# Reshaping a minibinder for a BadM/Rrf2 regulator

The starting design is a 63-residue minibinder that lays two helices against a BadM/Rrf2 family transcriptional regulator from Marinilabiliaceae. All structures and binding effects here are computed, and none has been tested experimentally.

Target, possibly one domain of the protein: MKFSKRVYYGLVFLMQLHYTWPSYKTVKELAESDGLPHKFLEGIAADLRKGGFIDVKRGSMGGYRLAKTLKEISLLDVILCLEVDWGHNEKIETREVNASDKQMIITEFLNDTSESIKKVLSEIFLDSLPQRYSGDDSIMYYI

Starting binder: SMEELKSFIKFLVELLEKTQKRIREREAEGKEEYKEEIKKDRELAIHLLNKIFFLMNYLIENQ

The binder's first helix runs along target Phe109, Val120 and Glu123. Its second covers a largely hydrophobic surface, including target Leu110, Ile117 and Leu121, and reaches both ends of the target chain.

## 1. Ile46→Phe

Binder Ile46, on the second helix, rests against target Ile139. With phenylalanine in place, predicted binding is much stronger than for the starting design. The ring keeps that contact and adds target Leu75, Ile124 and Leu129, probably filling a hydrophobic hollow that isoleucine cannot span. We keep the swap.

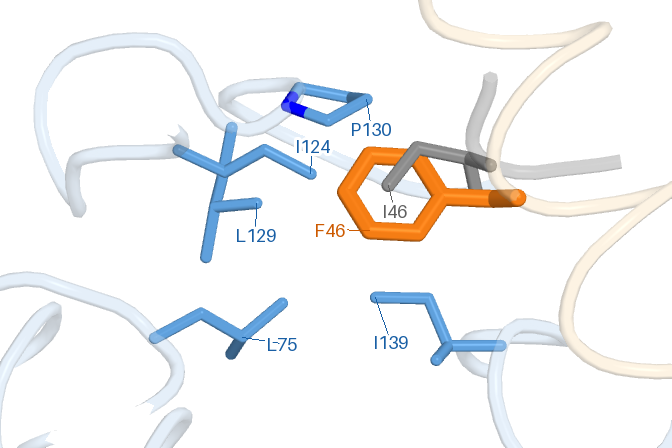
Ile46→Phe, with the old side chain gray, the new one orange, and target residues including Leu75, Ile124 and Leu129 blue. In every panel, a dashed line is a polar contact in that particular model; the text follows the consensus of the predictions, so the two can differ.

## 2. Glu17→His and Gln20→Glu

On the binder's first helix, Glu17 grazes target Ser116 and Val120, while Gln20 leans on that valine. The predicted outcome is a large loss against the best design so far. No reliable pose emerges. Glu20 might repel nearby target Glu123, but the two swaps cannot be separated.

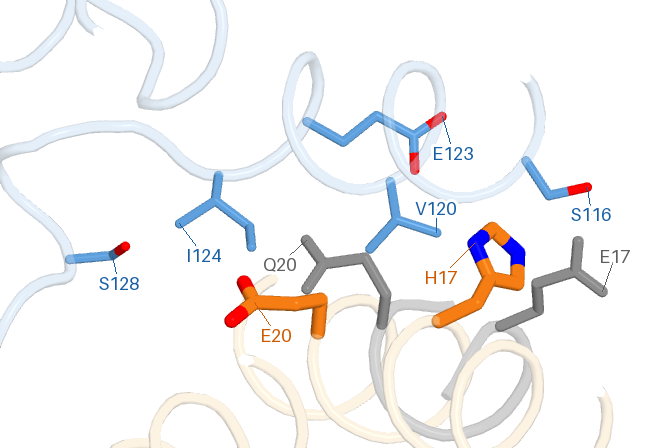
Glu17→His and Gln20→Glu near target Ser116, Val120 and Glu123.

## 3. Lys10→Trp

Binder Lys10, also on the first helix, lies against target Phe109. If tryptophan goes in, modelled binding weakens sharply. The complex cannot be placed with confidence, so crowding by the bulky indole is only a guess.

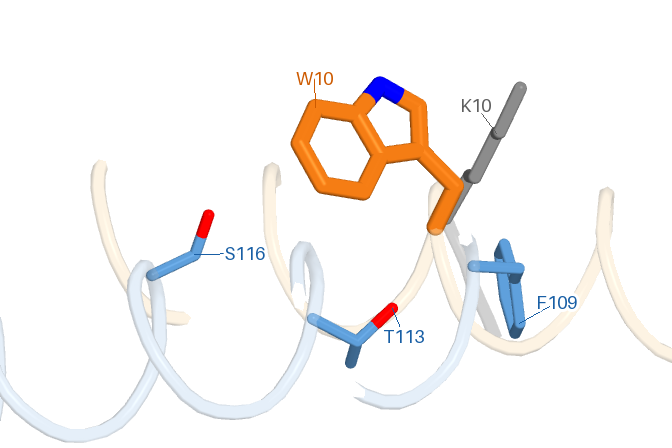
Lys10→Trp beside target Phe109, Thr113 and Ser116.

## 4. Leu49→Tyr

Binder Leu49 meets target Leu121 from the middle of the second helix. With tyrosine there, predicted binding is far weaker than for the best design so far. The pose is uncertain, but a long, hydroxyl-tipped ring plausibly fits this greasy site poorly.

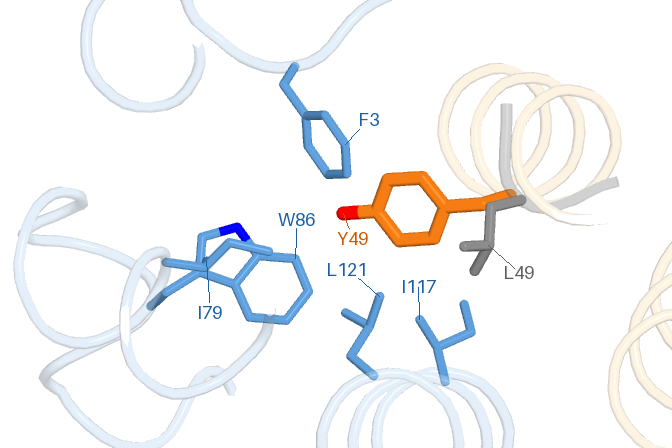
Leu49→Tyr among target Phe3, Ile117 and Leu121.

## 5. Phe46→Met

Binder Phe46 touches target Leu75, Ile124, Leu129 and Ile139. The outcome of methionine here is a predicted loss of binding. It retains only Leu75 of those partners and picks up target Phe3, suggesting that a flexible chain fills the hollow less well than a broad ring. Phe46 stays.

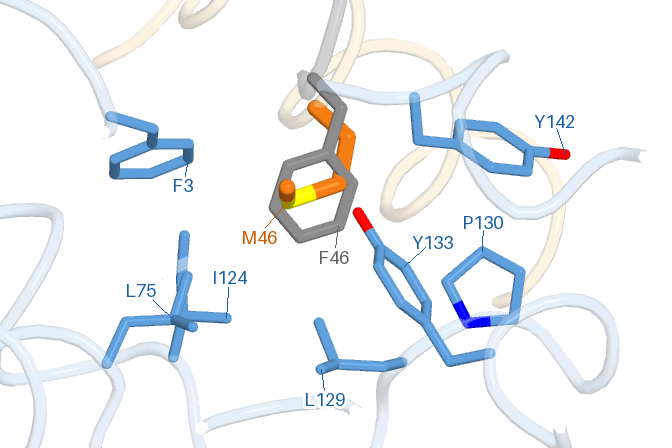
Phe46→Met with target Phe3, Leu75, Ile124 and Leu129.

## 6. Met2→Asp

Binder Met2, at the start of the first helix, has no stable partner on the target. If aspartate is introduced, computed binding improves greatly. Asp2 forms a salt bridge with target Lys102, which likely anchors this end. Elsewhere, binder Phe46 gains target Phe3, and binder Leu59 gains target Ile106. This mutant becomes the best design so far.

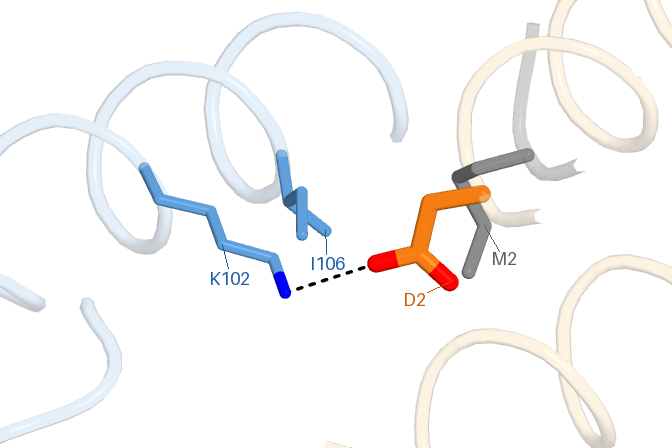
Met2→Asp near target Lys102 and Ile106.

## 7. Arg24→Met and Phe53→Met

Binder Arg24 lies against target Glu123, while binder Phe53 sits among target Met1, Lys2, Phe3, Trp86 and Ile117. With both methionines in place, predicted binding is stronger, and both are carried forward.

They keep the same partners except target Ile117, which binder Ile52 now contacts, and binder Met56 gains target Ser114. The helix may settle more comfortably, though neither swap can take the credit alone.

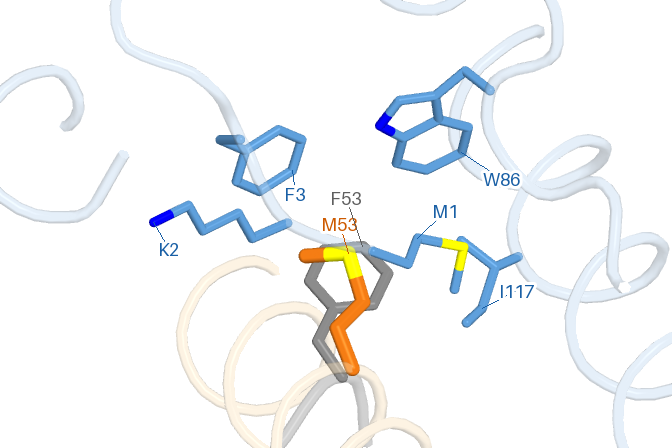
Phe53→Met among target Met1, Phe3, Trp86 and Ile117.

## 8. Phe46→Val

Binder Phe46 now contacts target Phe3, Leu75, Ile124, Leu129, Tyr142 and Ile143. The modelled outcome of valine is a loss of binding. Only the last two contacts survive, and a salt bridge from binder Lys39 to target Asp137 disappears. Valine seems too short for the hollow, so we keep the ring.

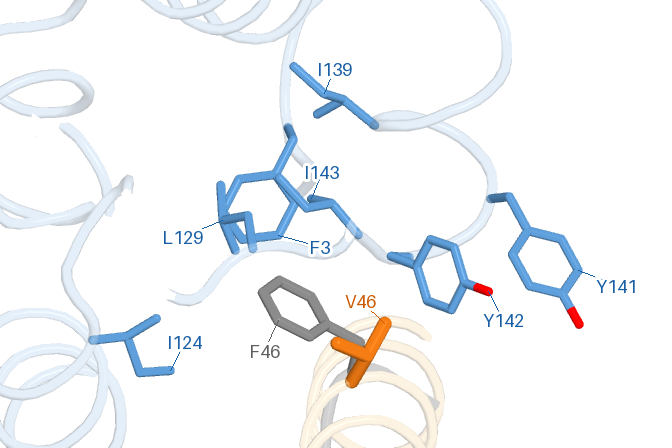
Phe46→Val with target Phe3, Ile124, Tyr142 and Ile143.

## 9. Arg42→Gln

Binder Arg42, on the second helix, hydrogen-bonds to the backbone of target Ser128. If glutamine replaces it, binding is expected to stay about the same. Gln42 makes the same bond, so the positive charge appears dispensable. The swap is not retained.

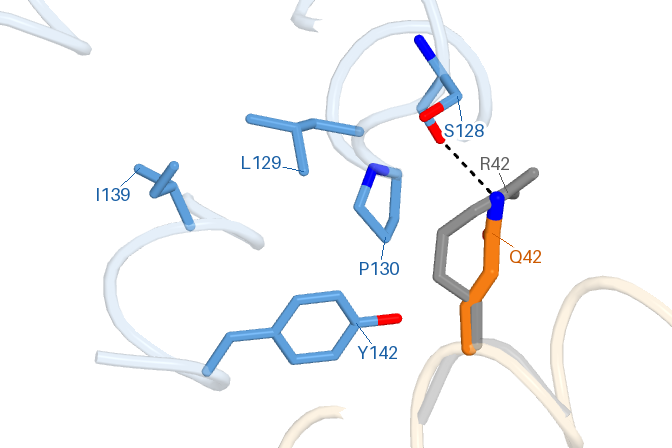
Arg42→Gln beside target Ser128, Leu129 and Pro130.

## 10. Asn50→Trp

Binder Asn50 touches target Phe3 and hydrogen-bonds to the backbone of target Tyr142. With tryptophan in place, predicted binding roughly matches the best design so far. Trp50 preserves both interactions and adds target Ile143, while binder Met56 loses target Ser114. These changes may cancel, and Asn50 stays.

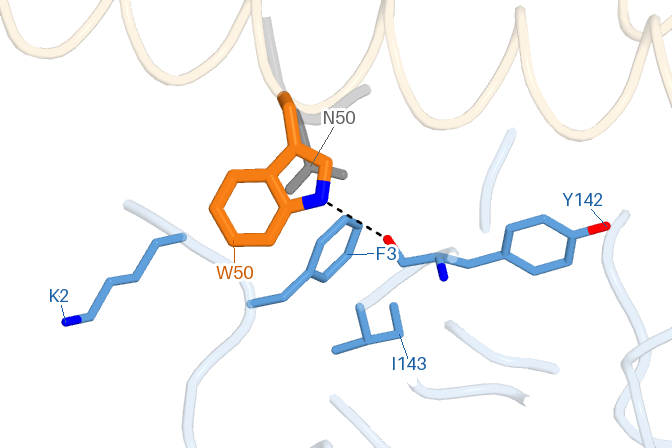
Asn50→Trp near target Phe3, Tyr142 and Ile143.

## 11. Met56→Phe

Binder Met56, late in the second helix, nestles among target Met1, Leu110, Thr113 and Ser114. The computed result of this swap is weaker binding. The ring has the same partners, but binder Leu49 loses target Ile117, hinting that a rigid side chain disturbs neighbouring packing.

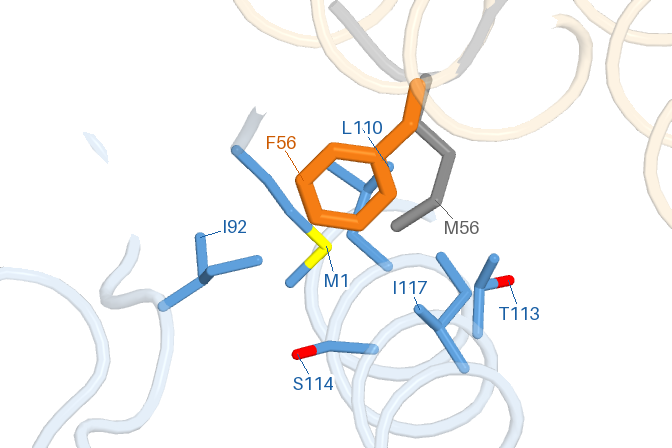
Met56→Phe among target Met1, Leu110, Thr113 and Ser114.

## 12. Leu49→Tyr and Met56→Phe

In the best design so far, Leu49 touches target Phe3, Ile117 and Leu121, and binder Met56 still sits by target Leu110. If both become aromatic, predicted binding falls steeply. There is no dependable pose to inspect, but each swap was unfavourable alone, and pairing them brings no rescue.

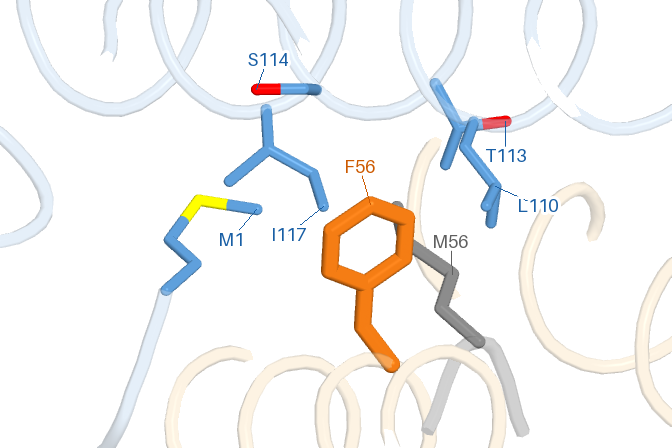
Met56→Phe from the double mutant, with target Met1, Leu110 and Ile117.

## 13. Leu16→Met

Binder Leu16, on the first helix, rests on target Val120. With methionine there, modelled binding is essentially unchanged. Met16 also reaches target Ile117, while binder Leu49 loses target Phe3, perhaps an even trade. Leucine stays.

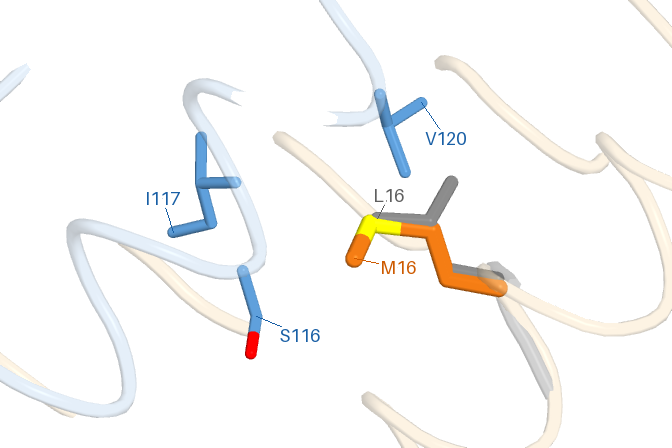
Leu16→Met beside target Ser116, Ile117 and Val120.

## 14. Arg42→Phe and Gln63→Glu

Binder Arg42 bonds to the target's Ser128 backbone, and the binder's terminal Gln63 lies on target Ile106. The predicted outcome is a large loss of binding.

Phe42 contacts target Ile124, Ser128, Leu129 and Pro130, but its ring cannot make that hydrogen bond. Glu63 only brushes target Lys102 and Ile106. Binder Gln20 and Met24 lose their packing against target Glu123, and the bridge to target Asp137 breaks. These losses probably outweigh the new packing, though either swap could be responsible.

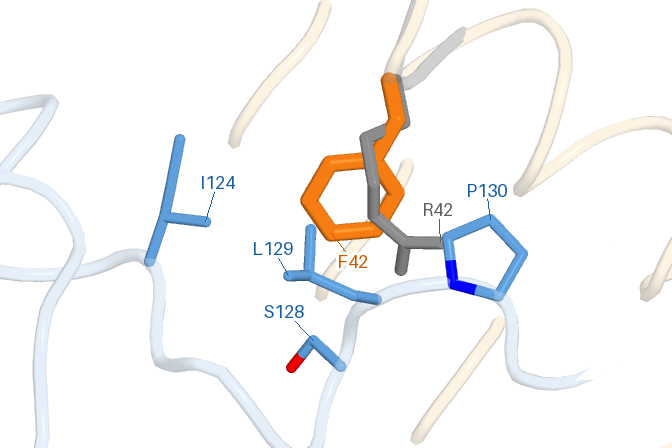
Arg42→Phe near target Ile124, Ser128 and Pro130, with the old binder laid onto the new pose.

## 15. Asn57→Ile and Ile60→Phe

Near the end of the second helix, binder Asn57 hydrogen-bonds to the backbone of target Met1, and binder Ile60 touches target Leu110. If both swaps are made, computed binding weakens greatly.

Ile57 touches Met1 without the bond, while Phe60 adds target Ile92 and Arg95. Binder Phe46 and Leu49 both lose target Phe3. The missing bond or the added bulk may shift the helix.

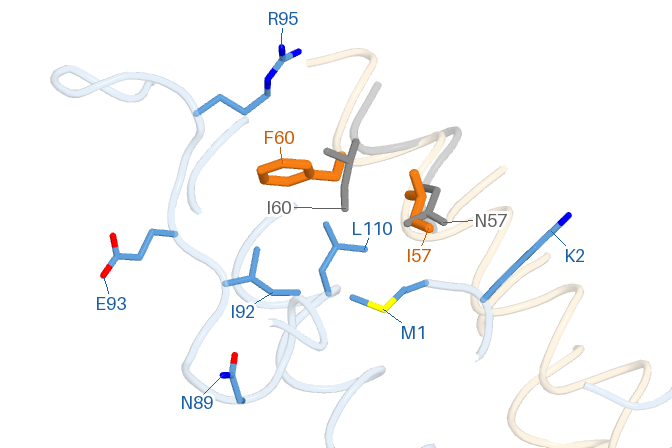
Asn57→Ile and Ile60→Phe with target Met1, Ile92, Arg95 and Leu110.

## 16. Lys6→Met and Met53→Phe

Binder Lys6 leans on target Phe109, and binder Met53 contacts target Met1, Lys2, Phe3 and Trp86. With both swaps in place, predicted binding is about level with the best design so far. Met6 adds target Ile106 and Phe53 regains target Ile117, but binder Leu49 and Ile52 lose that isoleucine. Packing seems merely redistributed, and neither swap is kept.

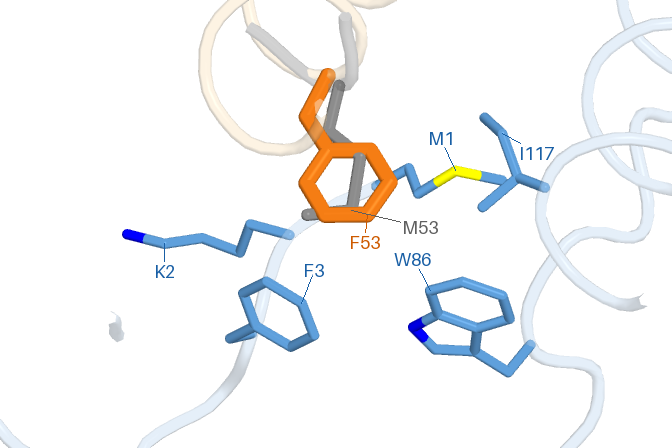
Met53→Phe among target Met1, Phe3, Trp86 and Ile117.

## 17. Glu17→Ile and Phe46→Val

Binder Glu17 skims target Ser116 and Val120, while binder Phe46 fills the hollow by target Leu75. The modelled outcome is a severe loss of binding. Ile17 hardly reaches target Val120, and Val46 holds only target Tyr142. Valine alone was already unfavourable, so the emptied hollow likely contributes, and Ile17 may add to the cost.

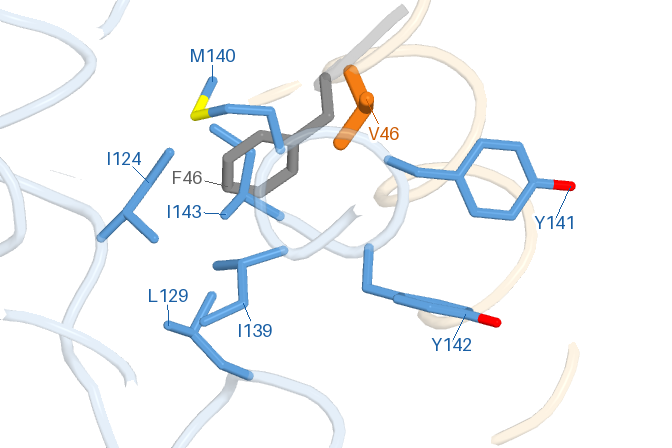
Phe46→Val with target Ile124, Leu129 and Tyr142.

## What this target wants

The best design overall is mutant 7, carrying Met2→Asp, Arg24→Met, Ile46→Phe and Phe53→Met. Its interface is modelled confidently, and its predicted binding is far stronger than at the start.

Final binder: SDEELKSFIKFLVELLEKTQKRIMEREAEGKEEYKEEIKKDRELAFHLLNKIMFLMNYLIENQ

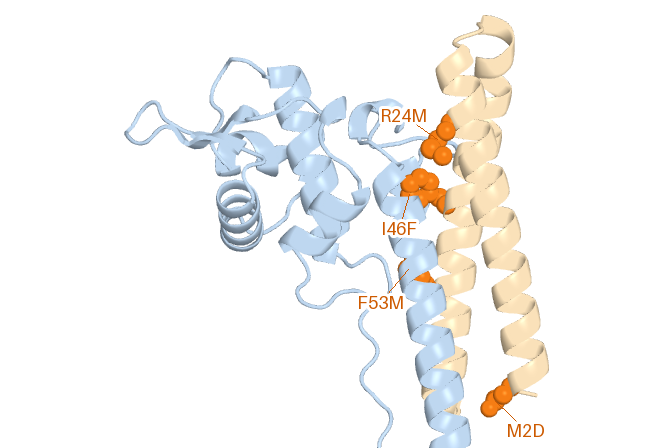
The final complex, with the target pale blue, the binder pale orange and side chains that differ from the start as orange spheres.

The predictions favour phenylalanine at binder position 46, in the hollow lined by target Leu75, Ile124 and Leu129, and aspartate at binder position 2, opposite target Lys102. Along the binder's second helix they prefer non-aromatic hydrophobic residues, Leu49 and Met56. Methionines at binder positions 24 and 53 help as a pair, although phenylalanine also appears workable at 53.

They also seem to favour hydrogen-bond donors at binder positions 42 and 57, facing the target backbone, though these were removed only in double mutants. Binder positions 16 and 50 tolerate the alternatives tried. The models argue against shrinking residue 46 or putting large rings at 10, 49 or 56, and they suggest that new contacts are worth little when existing ones are lost in exchange.